# Minibinder design against a bacterial acyl carrier protein

Target sequence: MDRNEIFEKVKKVFVEEFELDGNQIKKESHIFEELGLDSLDSVDLIVALEKEFNFKIDRAKDGPVITQIRTIEDILNYIESKKQSL

Starting binder sequence: SRRSEERLREYKELFRKNLEELKEEFPEEVEEVEEALEEEEEEDEEARRRVIDALAELIFLYKDVIFPN

The target was a bacterial acyl carrier protein, and the binder a helical miniprotein of 69 residues. All structures and outcomes here were computed, so they are predictions of binding and not measurements.

The site on the target combined a hydrophobic strip (Leu40, Val43, Ile46 and Val47) with acidic residues such as Glu17, Asp38, Asp41, Asp44 and Glu50. The basic Lys56 and Arg59 lay at one end. In the starting model, the binder's helix 1 faced the target around Leu40, Asp41 and Asp44. Its helix 3 and C-terminal loop ran along the strip toward Lys56 and Arg59. Each variant was made from the working design, meaning the best design up to that point, and compared with it.

Variant 1. A56F and K63R, both in helix 3, together ranked worse than the starting design. The binder's Ala56 had sat against the target's Ser39 and Leu40, while Lys63 had lain along Ile46 and formed a salt bridge with Glu50. The variant could not be placed reliably, so its contacts were unknown. Arginine kept the positive charge, whereas phenylalanine may have been too large for the space around alanine, but the pair did not separate these effects. Neither mutation was kept.

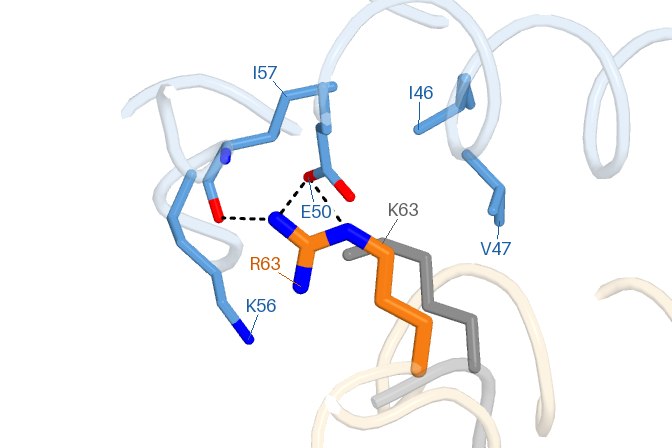
K63R near the target's Ile46, Val47 and Glu50, with the old side chain in gray, the new one in orange and target residues in blue. Here and below, any dashes link polar atoms that lie close in one sampled model; the text goes by what most predictions agree on, which may be fewer bonds.

Variant 2. R7T, in helix 1, left predicted binding about the same. The binder's Arg7 had formed a salt bridge with the target's Asp44, which a short, neutral threonine cannot do. The variant's pose was uncertain, so it was unclear whether anything made up for the loss. The working design retained Arg7.

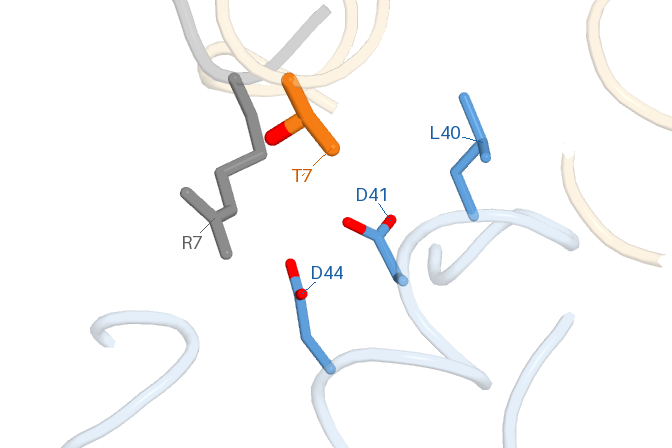
R7T with the target's Leu40, Asp41 and Asp44.

Variant 3. D64N, in helix 3, came out level in the prediction. The binder's Asp64 had been in a mixed environment, paired with the target's Lys56 but also close to the negative Glu50. Neutral Asn64 only grazed Lys56. Removing an attraction and a repulsion at once may have cancelled out, and the mutation was not adopted.

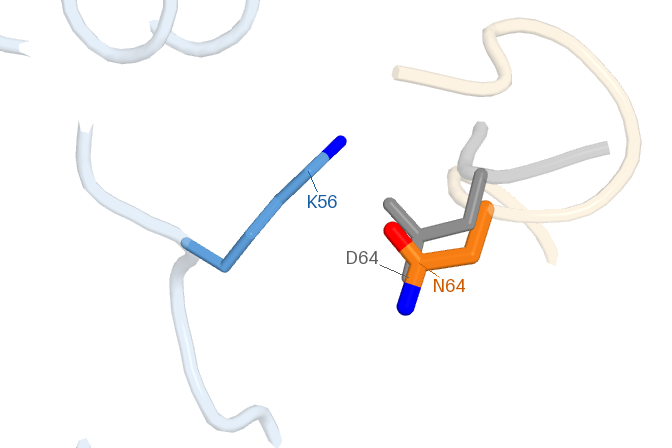
D64N beside the target's Lys56.

Variant 4. With L55R in helix 3, predicted binding was weaker. The binder's Leu55 had made only light contact with the target's Leu40, and no dependable pose emerged with arginine there. A long, charged side chain plausibly suited this hydrophobic spot poorly, or disturbed the binder's own packing. Leu55 stayed.

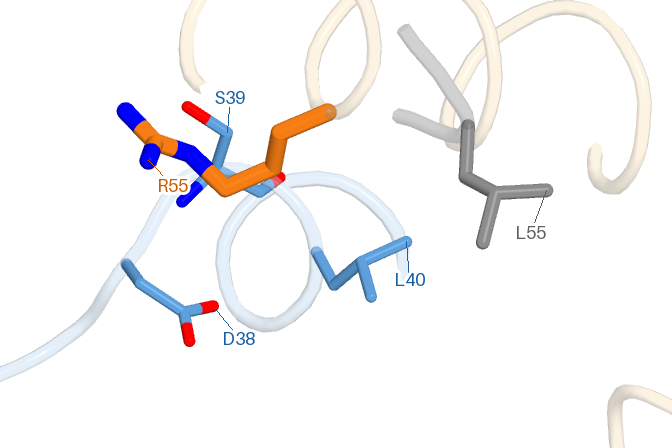
L55R, with the variant laid onto the earlier design's pose, near the target's Asp38, Ser39 and Leu40.

Variant 5. L61I and D64R, both in helix 3, came out behind in the prediction. The binder's Leu61 had rested against the target's Arg59, and Asp64 had paired with Lys56. The new arrangement was too uncertain to read. Arginine at 64 could attract the target's Glu50 but would also bring positive charge toward Lys56, and isoleucine, which branches close to the backbone, fits a helix less easily than leucine. Either could have contributed, and both were dropped.

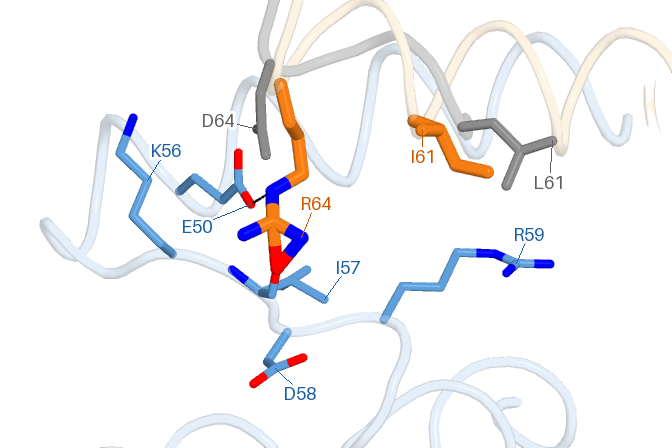
D64R and L61I with the target's Glu50, Lys56 and Arg59.

Variant 6. N69G, at the end of the C-terminal loop, ranked about the same. The binder's Asn69 had only brushed the target's Lys56, so removing its side chain probably cost little, although the variant had no reliable pose to confirm this. The working design was unchanged.

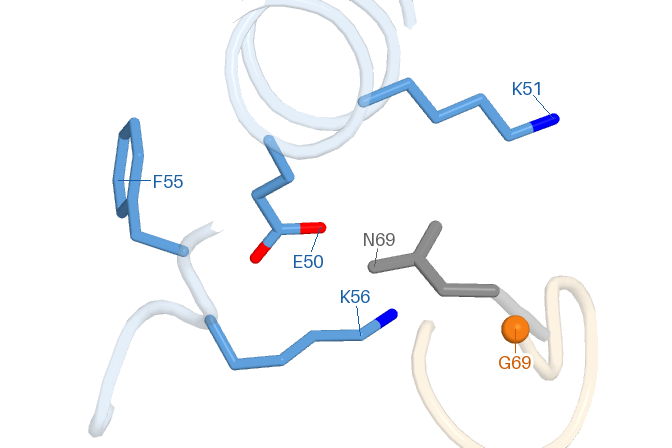
N69G near the target's Glu50, Lys51, Phe55 and Lys56.

Variant 7. L8M and Y11R, in helix 1, gave weaker predicted binding. The binder's Leu8 and Tyr11 had both touched the target's Leu40, and Tyr11 had also lain against Asp44 and hydrogen-bonded to it. The variant's position on the target was unresolved. Arginine could in principle pair with Asp44, but it lacks the aromatic ring with which tyrosine covered Leu40. That was a possible cause, though the methionine could not be ruled out, and neither mutation was retained.

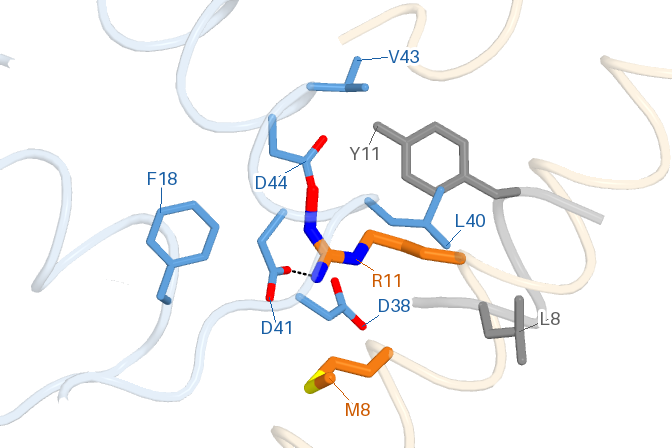
Y11R and L8M with the target's Leu40, Asp41, Val43 and Asp44.

Variant 8. A56N and F60L, in helix 3, ranked worse. The binder's Ala56 had fitted against the target's Ser39 and Leu40, and Phe60 had reached both Ile46 and Arg59. No trustworthy pose was obtained. Asparagine added bulk and polarity at a close contact, while leucine offered less surface than the phenylalanine ring. As in variant 1, a larger residue at 56 accompanied a poorer result, but again with a second mutation present. Both were discarded.

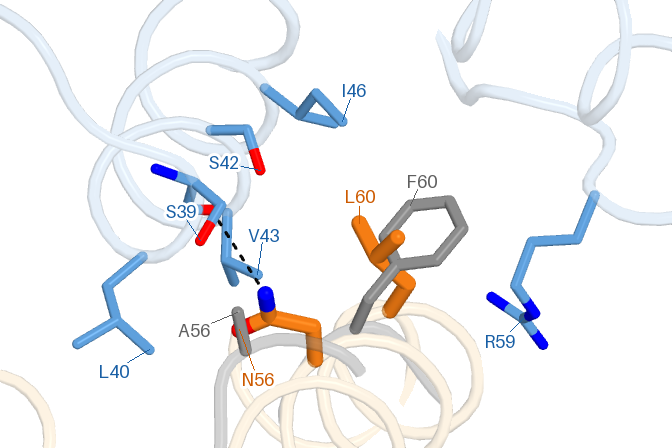
A56N and F60L with the target's Ser39, Leu40, Val43, Ile46 and Arg59.

Variant 9. S4K and E10R, in helix 1, came out far ahead in the prediction. The binder's Ser4 had only skimmed the target's Asp38, whereas Lys4 formed salt bridges with Asp38 and Asp41 and a hydrogen bond to the backbone of Gly36. Glu10 had made no stable contact, while Arg10 paired with the target's Asp44. Nearby, the binder's Arg7 gained contact with Phe18, Leu40 and Asp41, and Arg3 lost its hydrogen bond to the Glu17 backbone. Long, positive side chains apparently suited this acidic patch, and removing a glutamate may also have eased repulsion. The share due to each mutation was unknown, and both entered the working design.

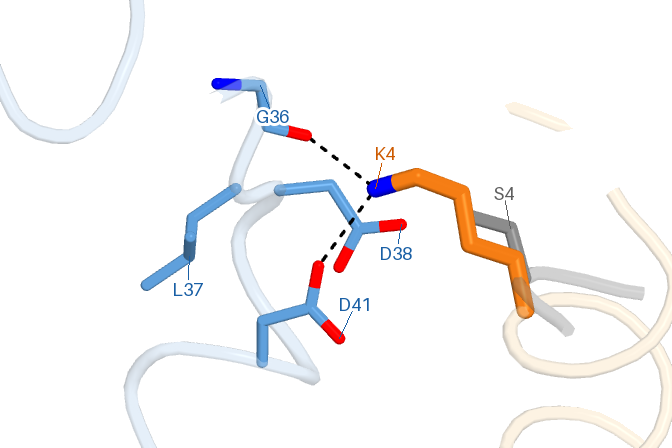
S4K with the target's Gly36, Leu37, Asp38 and Asp41.

Variant 10. K4Y in helix 1 and L61I in helix 3 ranked far worse than the new working design. Tyrosine could not reproduce Lys4's salt bridges with the target's Asp38 and Asp41, and the variant had no reliable pose. The binder's Leu61 had been only lightly touching the target's Arg59, which made the lost charge an appealing explanation. However, L61I had also been part of variant 5, so it may have contributed to both declines. Lys4 and Leu61 remained.

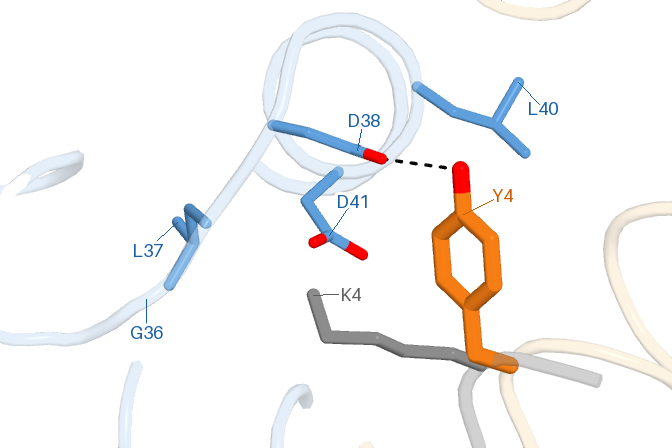
K4Y with the target's Gly36, Asp38, Leu40 and Asp41.

Variant 11. R7T, now in a helix 1 carrying Lys4 and Arg10, gave stronger predicted binding. The binder's Arg7 had formed salt bridges with the target's Asp41 and Asp44, hydrogen-bonded to the Glu17 backbone and lain against Phe18 and Leu40. Thr7 made only slight contact with Leu40, Asp41 and Asp44, while the binder's Tyr11 gained contact with Val43. The lost contacts alone did not explain an improvement. Possibly Lys4 and Arg10 already satisfied the aspartates, and a smaller residue between them relieved crowding of positive side chains. That would also fit the lack of benefit in variant 2, where those neighbors were absent. Thr7 was carried forward.

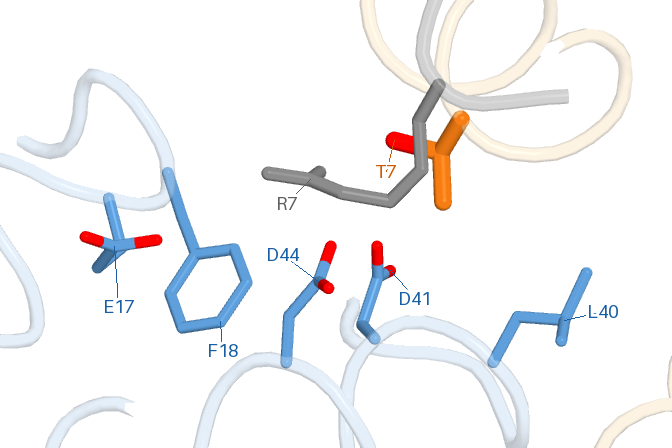
R7T with the target's Glu17, Phe18, Leu40, Asp41 and Asp44.

Variant 12. L61Y, in helix 3, came out far behind in the prediction. The binder's Leu61 had rested against the target's Arg59, and Tyr61 did so too, so the contacts did not account for the drop. Together with the variants containing L61I, the result suggested that this position was sensitive to side-chain shape. Leucine was retained.

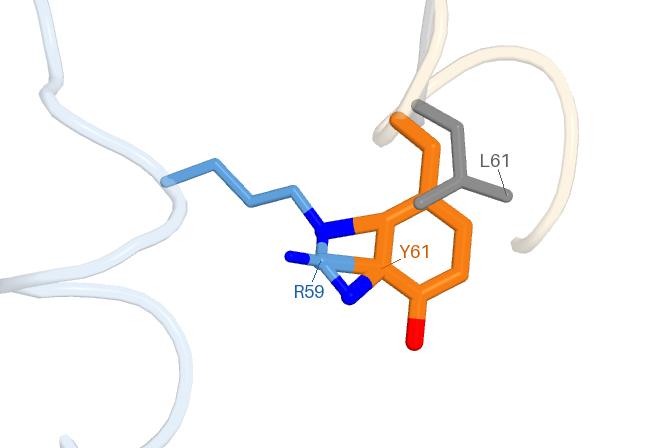
L61Y beside the target's Arg59.

Variant 13. With R3N in helix 1 and F60M in helix 3, predicted binding was weaker. The binder's Arg3 had paired with the target's Asp41, hydrogen-bonded to the Phe18 backbone and lain along Phe18 and Glu19. The shorter, neutral Asn3 held none of these contacts. Met60 still touched the target's Ile46 but exchanged Arg59 for Val43, and the binder's Lys63 gained contact with Val47. Losing the arginine's reach and charge was a likely cost, though the loss of the ring at 60 could also have mattered. Neither mutation was kept.

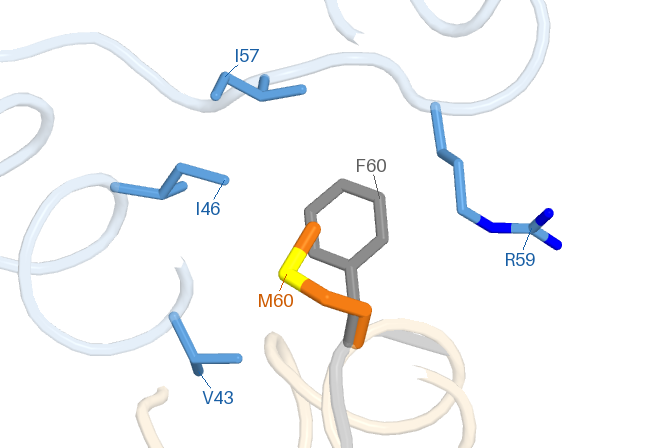
F60M with the target's Val43, Ile46, Ile57 and Arg59.

Variant 14. E5D and E6R, in helix 1, ranked better. Neither of the binder's glutamates had made lasting contact with the target, and Asp5 made none either. Arg6, however, formed a new salt bridge with the target's Glu19. This charge reversal facing an acidic surface was the more likely source of the gain, although it was not tested alone. Both mutations joined the working design.

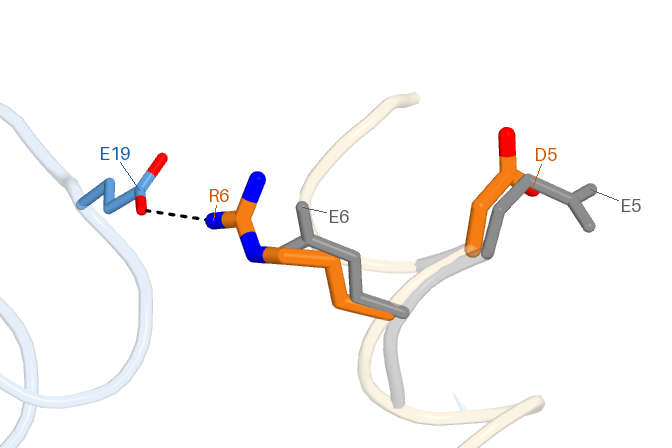
E6R and E5D with the target's Glu19.

Variant 15. E25L in helix 1 and V51L in helix 3 made no appreciable difference to predicted binding. Neither binder position had steady contact with the target before or after the change, so the added hydrophobic surface presumably had nothing on the target to cover. The mutations were not adopted.

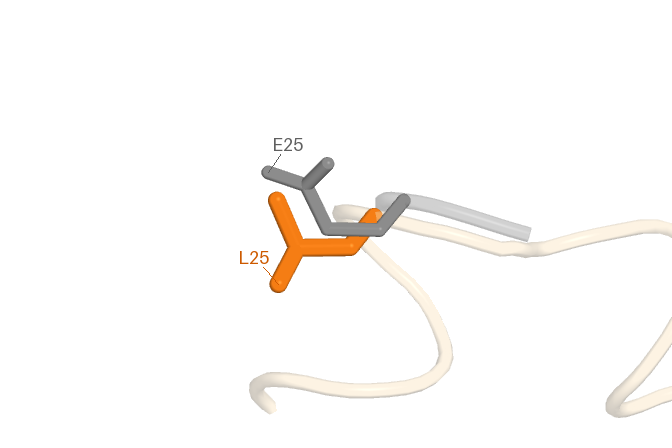
E25L, with no target residue close enough to be drawn.

Variant 16. I59M, in helix 3, finished level with the working design in the prediction. The binder's Ile59 and its replacement both only brushed the target's Val43, so the longer side chain apparently added no useful packing. Elsewhere, the binder's Lys4 lost its salt bridge with Asp41, without an evident effect on the ranking. Ile59 stayed.

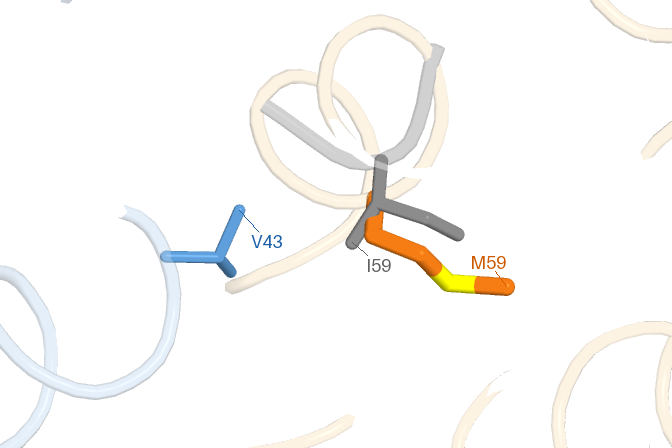
I59M beside the target's Val43.

The best design overall was variant 14, carrying S4K, E5D, E6R, R7T and E10R, all in helix 1. It ranked far better than the starting design, and its interface was predicted with confidence.

Final binder sequence: SRRKDRTLRRYKELFRKNLEELKEEFPEEVEEVEEALEEEEEEDEEARRRVIDALAELIFLYKDVIFPN

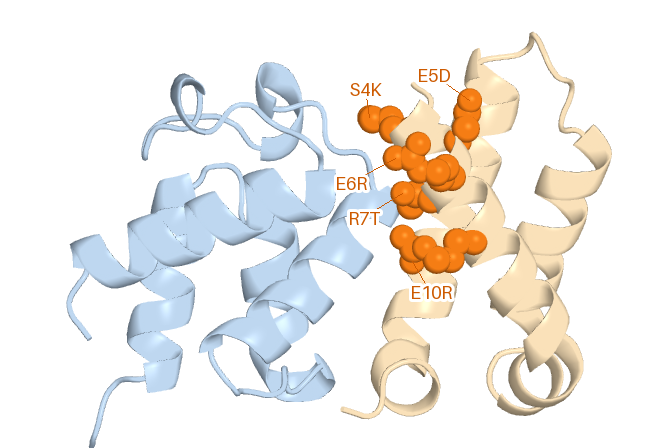
The whole final complex, with the target in pale blue, the binder in pale orange and the side chains that differ from the start as orange spheres.

For this target, the predictions favored long, positive side chains on helix 1, placed to reach the acidic residues. The binder's Arg3 paired with the target's Asp41, Lys4 with Asp38 and Asp41, Arg6 with Glu19, and Arg10 with Asp44. More positive charge was not always preferred: once Lys4 and Arg10 were present, the small, neutral Thr7 ranked above arginine. The binder's Tyr11 suited the border between the acidic patch and the hydrophobic strip, covering Leu40 and Val43 while hydrogen-bonding to Asp44.

Along helix 3 and the loop, the predictions favored keeping the original fit. The binder's nonpolar Ile52, Leu55 and small Ala56 surrounded the target's Leu40, and Asp53 hydrogen-bonded to Ser39. The aromatic Phe60 met Ile46 and Arg59, Phe67 covered Val47, and Lys63 paired with Glu50. Some of these positions were never varied, so their role rested on the modelled contacts alone. The clearest changes to avoid in the binder were arginine at 55 and tyrosine at 61. With less certainty, because they were tested only in pairs, the predictions also discouraged enlarging Ala56, replacing Tyr11 or Phe60, removing the charge at 3 or 4, and placing isoleucine at 61 or arginine at 64.